# Shaping a minibinder for a metal-dependent transcriptional regulator

A tyrosine on a loop is the most distinctive residue at this site on a metal-dependent transcriptional regulator from Eubacteriales. The site also takes in a helix bearing a proline, a threonine and lysines.

The target sequence, possibly one domain of the protein: MISKSQEEYLKTMYVLKIKNGEIRVTDIAESLNISKPSVTKAINNLKGLDLVNNKTYGKIELTDKGSDIAKKVLEAYDISYVFLKDVLGLDEEKARKEAEKLKLTMEDYTLNSLAKYVHKVLNLNELNCNYDIAQERCRTCKRRVND

The starting minibinder, 83 residues long: GLSEEEKLALVSKIAEEILDEAWDDFMFYMFLVKDNPEDGEATPEEIAELKAEYDYYYALIEAKVAENGLTAQDLENFFASLQ

At the start, binder residues F28, E46 and L50 lie against that tyrosine, target Y57, while binder W23, F78 and L82 gather around target P37. All structures and binding changes here come from a model's predictions, and none is measured. Each candidate makes substitutions in the parent sequence, the best binder so far.

## Candidate 1

Q: What happens with E46→F + F78→I?

A: Predicted binding is weaker. In the parent sequence, E46 on helix 3 rests against target Y57, and F78 on helix 4 against target P37. The variant cannot be placed reliably, so its contacts are unknown, and either substitution could be responsible.

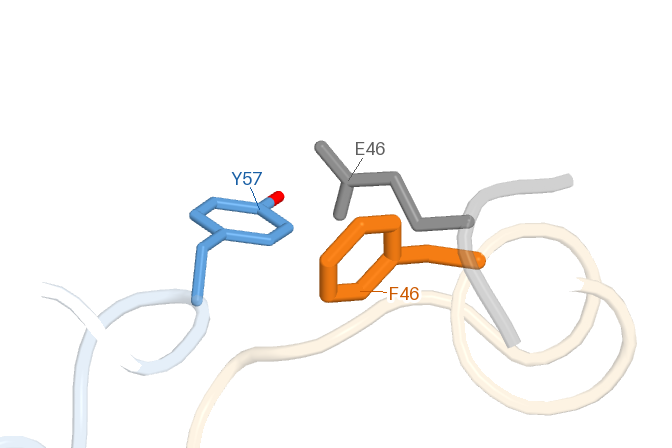
E46→F beside target Y57, with the old side chain gray, the new one orange and target residues blue. Dashes in these pictures mark polar contacts in a single prediction; the description keeps to bonds found in a majority of the models.

## Candidate 2

Q: How does E46→H fare alone?

A: It gives stronger predicted binding and joins the parent sequence. Histidine lies against target Y57 as glutamate does, and its largely neutral ring may suit the tyrosine better than a carboxylate. Elsewhere, binder F28 gains contact with target N54, while binder D20 loses its salt bridge to target K36.

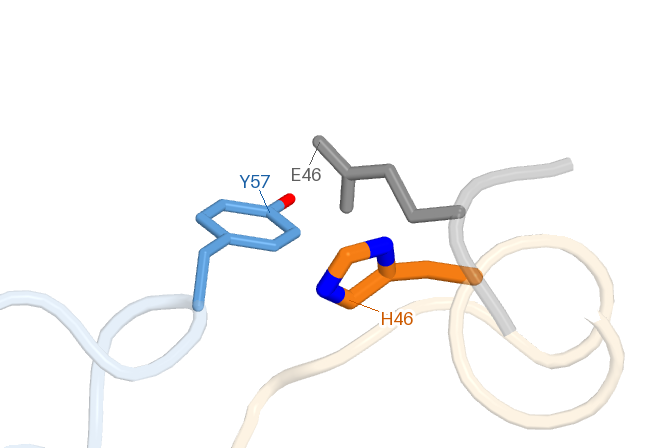
E46→H next to target Y57.

## Candidate 3

Q: What does L82→D do?

A: Predicted binding is far weaker. L82, on helix 4, nestles against target P37 and T40, and its backbone hydrogen-bonds to target N44. With aspartate, no dependable binding arrangement emerges. A short, charged side chain probably pays heavily for shedding water against these carbon surfaces.

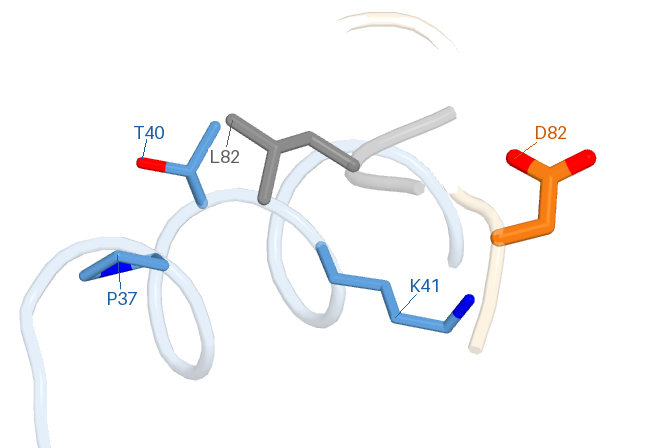
L82→D laid onto the earlier pose, with target P37, T40 and K41.

## Candidate 4

Q: What about W23→V + L82→S?

A: The pair makes predicted binding much weaker. W23, on helix 2, spans target V25, K36 and P37 and hydrogen-bonds to target T40, sharing that patch with binder L82. The variant's placement is uncertain, but both replacements are smaller and would plausibly leave the patch poorly covered.

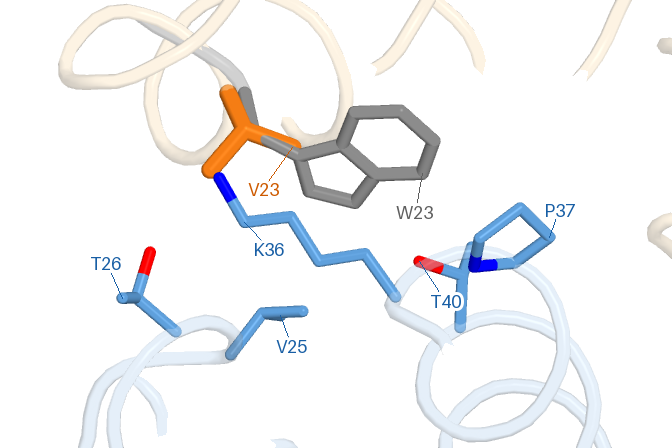
W23→V laid onto the earlier pose, with target V25, K36, P37 and T40.

## Candidate 5

Q: Where does W23→E + T43→W lead?

A: To far weaker predicted binding. Glutamate puts a charge in place of the ring covering target V25 and P37, while tryptophan adds bulk at a loop position touching target Y57. Either could be disruptive, and the modelled complex is too uncertain to say which.

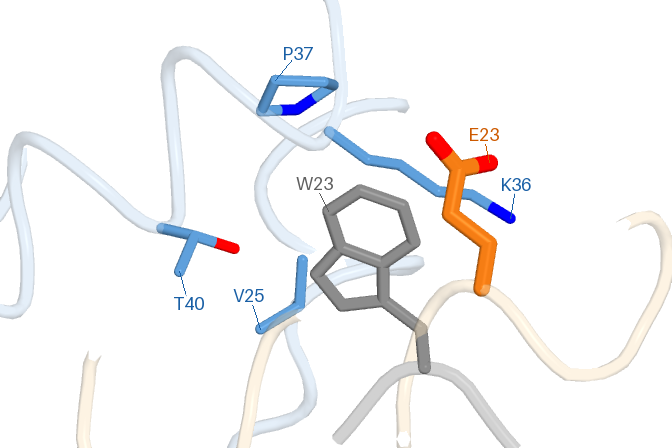
W23→E among target V25, K36, P37 and T40.

## Candidate 6

Q: How does D20→Y + F31→Y compare?

A: Binding is predicted to be weaker. Binder loop position 20 keeps its backbone hydrogen bond to target K36, and position 31, on helix 2, still only grazes target T40 and N44. These contacts do not explain the decline.

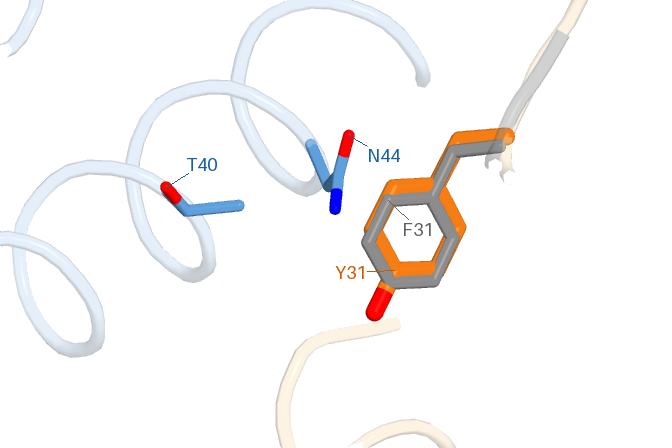
F31→Y near target T40 and N44.

## Candidate 7

Q: What follows from W23→F + E41→R?

A: Much weaker predicted binding, with no trustworthy placement. Phenylalanine is aromatic but lacks tryptophan's NH for bonding to target T40. Arginine reverses the charge of E41, a loop residue that lies along target K55 and T56 and hydrogen-bonds to both. A lost bond, repulsion from the lysine, or both may contribute.

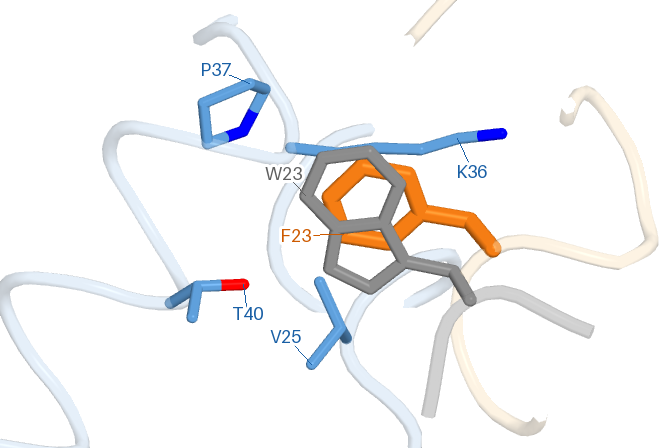
W23→F with target V25, K36, P37 and T40.

## Candidate 8

Q: What is the effect of F28→L + L82→W?

A: Predicted binding weakens. On helix 2, F28 touches target N54, Y57 and G58, whereas leucine reaches target G58 and I60. Tryptophan at 82 stays on target T40 but leaves P37. Both replacements are hydrophobic, which suggests that shape matters too.

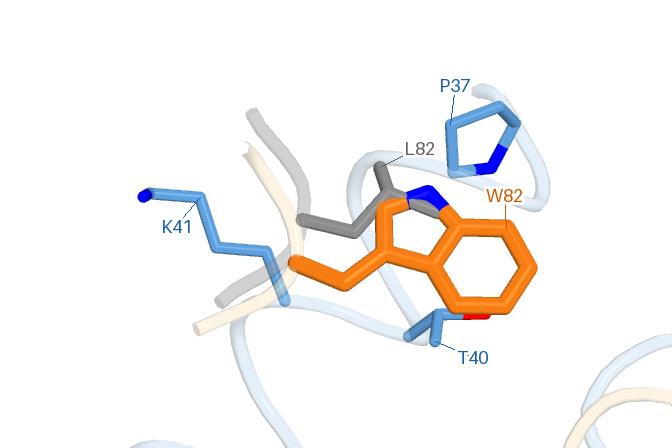
L82→W beside target P37, T40 and K41.

## Candidate 9

Q: And A42→K + Q83→M?

A: This candidate is weaker in predicted binding. Loop position 42 loses its faint contact with target Y57, and the binder's terminal residue drifts from target K41 while still skimming N44. Binder E41 also loses its backbone bond to target K55, so a disturbed loop may be the cost.

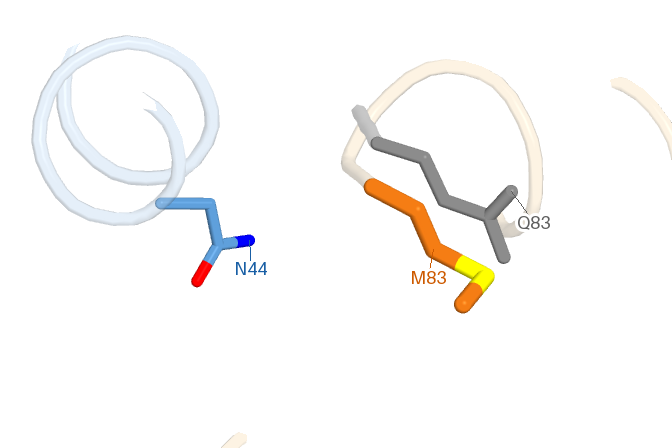
Q83→M near target N44.

## Candidate 10

Q: What comes of E53→D?

A: Predicted binding is about the same, and the parent sequence stays. Neither acid at this helix 3 position makes lasting contact with the target, which probably explains the indifference to length.

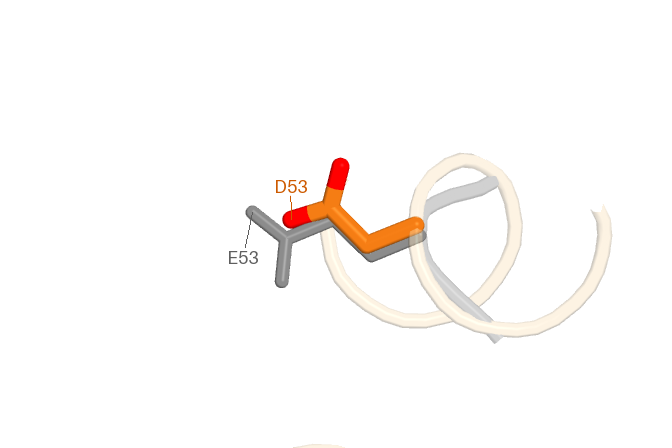
E53→D, with no target residue close enough to draw.

## Candidate 11

Q: How does D20→G turn out?

A: It leaves predicted binding essentially unchanged and is not kept. The hydrogen bond to target K36 uses the binder's backbone, which glycine also supplies.

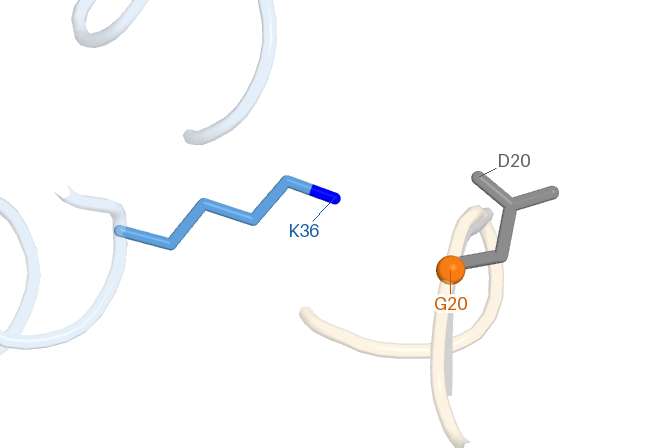
D20→G beside target K36.

## Candidate 12

Q: What happens with S12→A + F31→L?

A: Predicted binding holds level, so neither is carried forward. Position 12, on helix 1, only brushes target P37 before and after, as position 31 does target T40 and N44. These marginal contacts seem to tolerate smaller side chains.

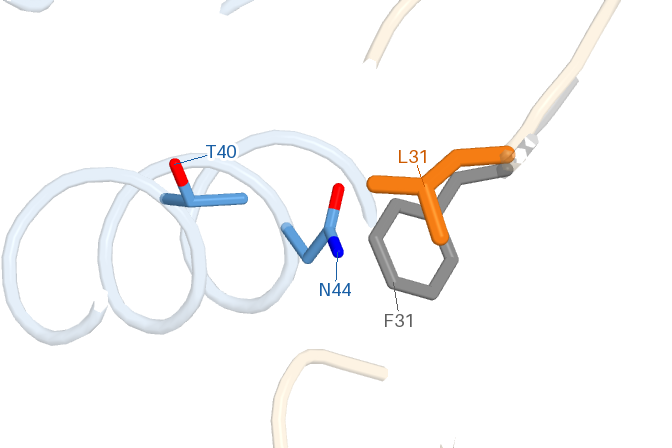
F31→L near target T40 and N44.

## Candidate 13

Q: What does E21→D do?

A: Predicted binding hardly moves, and E21 stays. In this parent sequence the loop glutamate only just reaches target R24, and aspartate keeps both the charge and the glancing contact.

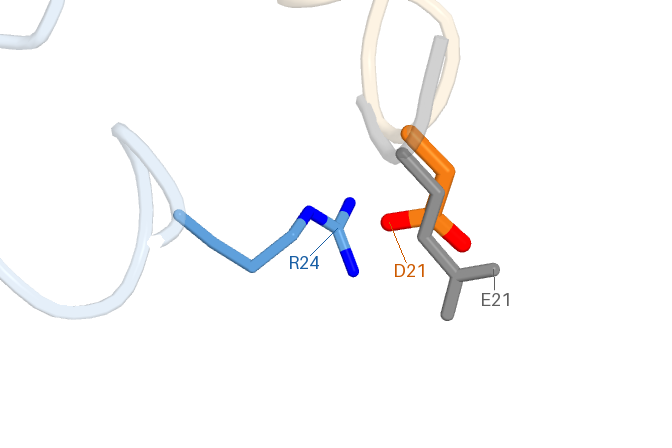
E21→D next to target R24.

## Candidate 14

Q: How does F28→Y + H46→F fare?

A: Weaker binding is predicted. Tyrosine at 28 hydrogen-bonds to the backbone of target Y57 and touches target T56, but gives up target N54 and G58. Phenylalanine at 46 still meets target Y57. Binder E41 loses its backbone pairing with target K55, so the new bond may come at the expense of the wider loop fit.

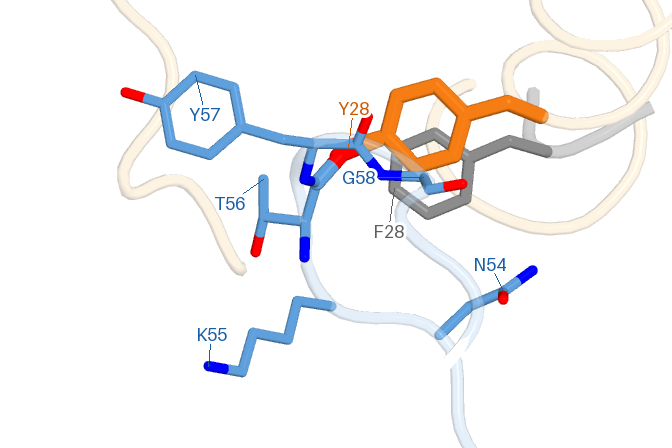
F28→Y along target N54, K55, T56, Y57 and G58.

## Candidate 15

Q: What about D24→G + S81→D?

A: Predicted binding comes out weaker. D24, on helix 2, touches target V25 and hydrogen-bonds to its backbone, and glycine does neither. On helix 4, aspartate turns a slight contact with target K41 into a salt bridge. That gain apparently cannot offset the loss, and glycine may also loosen helix 2.

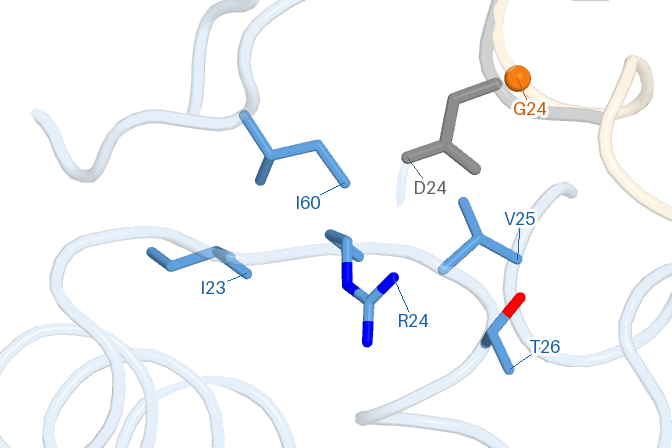
D24→G near target I23, R24, V25 and I60.

## Candidate 16

Q: Where does F31→L + G40→V lead?

A: To stronger predicted binding, and both enter the parent sequence. Position 31 still skims target T40 and N44, and loop position 40 skims target K55, but binder E41 gains a backbone bond to target Y57. Valine may steady the loop by restricting its backbone. F31→L also appears in the neutral candidate 12, which points toward valine without isolating it.

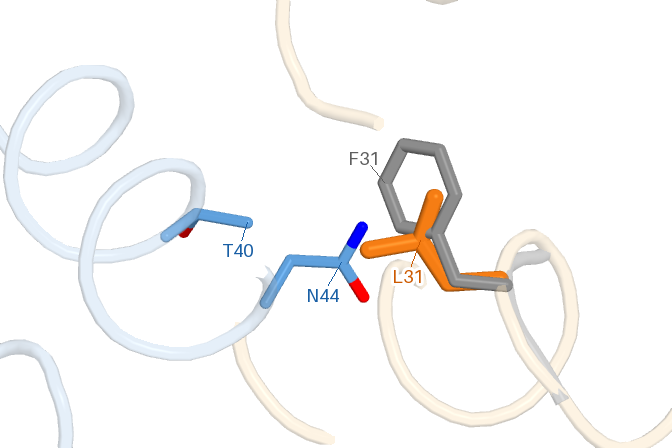
F31→L beside target T40 and N44.

## Candidate 17

Q: What is the effect of L31→F + E49→K?

A: Predicted binding is stronger, and this becomes the parent sequence. The restored phenylalanine now sits against target N44, and binder L32 meets target K55. Position 49, on helix 3, has no persistent target contact with either charge. The larger ring may fill the interface edge better, though an indirect effect of lysine remains possible.

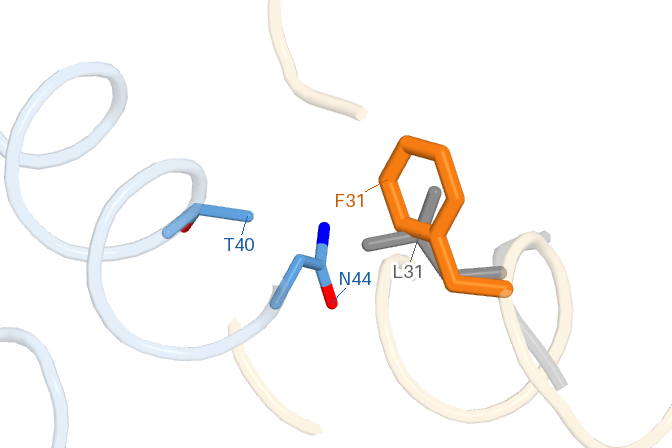
L31→F with target T40 and N44.

## Candidate 18

Q: How does S12→N + A42→V compare?

A: It is far weaker in predicted binding. Asparagine makes fuller contact with target P37, and valine touches target Y57 as alanine does. However, binder T43 loses its backbone bond to target Y57, binder E41 its snug fit against target K55, and binder F31 its contact with target N44. Branched valine may crowd the loop, but the pair leaves the cause open.

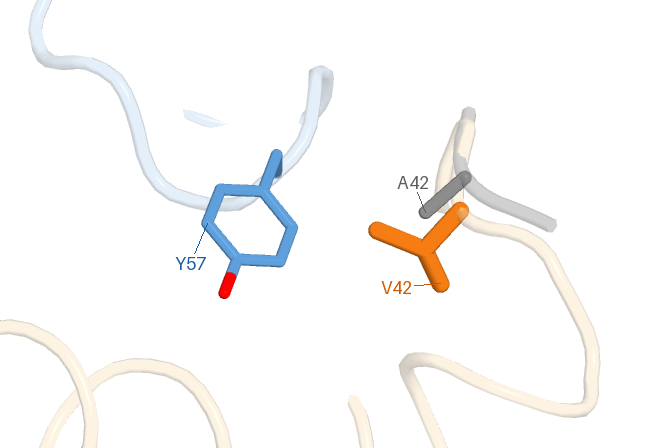
A42→V beside target Y57.

## Candidate 19

Q: What follows from F31→R + T43→I?

A: Predicted binding is much weaker, and the binder shifts on the target. Arginine trades target N44 for N54 and comes close to target K47, where like charges probably repel. At loop position 43, the backbone bond to target Y57 disappears. Either substitution could drive the shift.

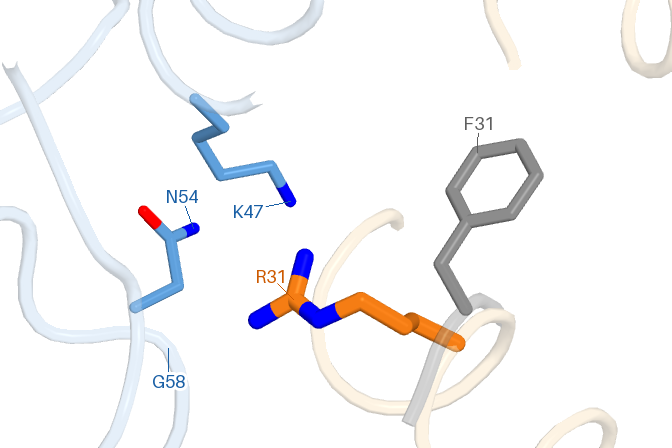
F31→R with target K47, N54 and G58, the old binder laid onto the new pose.

## The best design

Candidate 17 ranks highest, with far stronger predicted binding than the start. It carries G40→V + E46→H + E49→K, with position 31 back at phenylalanine.

Its sequence: GLSEEEKLALVSKIAEEILDEAWDDFMFYMFLVKDNPEDVEATPEHIAKLKAEYDYYYALIEAKVAENGLTAQDLENFFASLQ

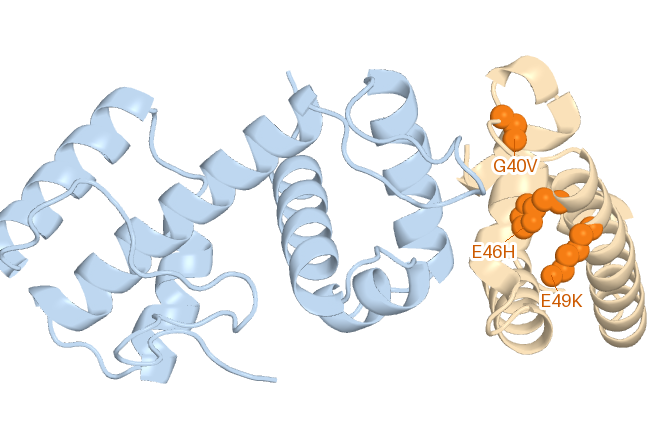
The final complex, with the target pale blue, the binder pale orange and side chains that differ from the start as orange spheres.

## What this target wants from a binder

Around target P37 and T40, the predictions favor well-fitted hydrophobic side chains: tryptophan at binder position 23, which also donates a hydrogen bond, phenylalanine at 78 and leucine at 82. Only position 82 is tested alone, so the other preferences are inferred from pairs. Nearby, binder D24 supplies a hydrogen bond to the backbone of target V25.

Around target Y57, they favor phenylalanine at binder position 28 and histidine at 46, along with a binder loop of V40, E41, A42 and T43 that hydrogen-bonds to the target loop largely through its backbone. Binder F31 covers the edge at target N44.

Binder positions 20, 21 and 53 tolerate the single substitutions tried. The predictions disfavor designs that shrink or charge binder positions 23 and 82, strip the side chain from 24, enlarge 42 or 43, or bring a positive charge near target K47.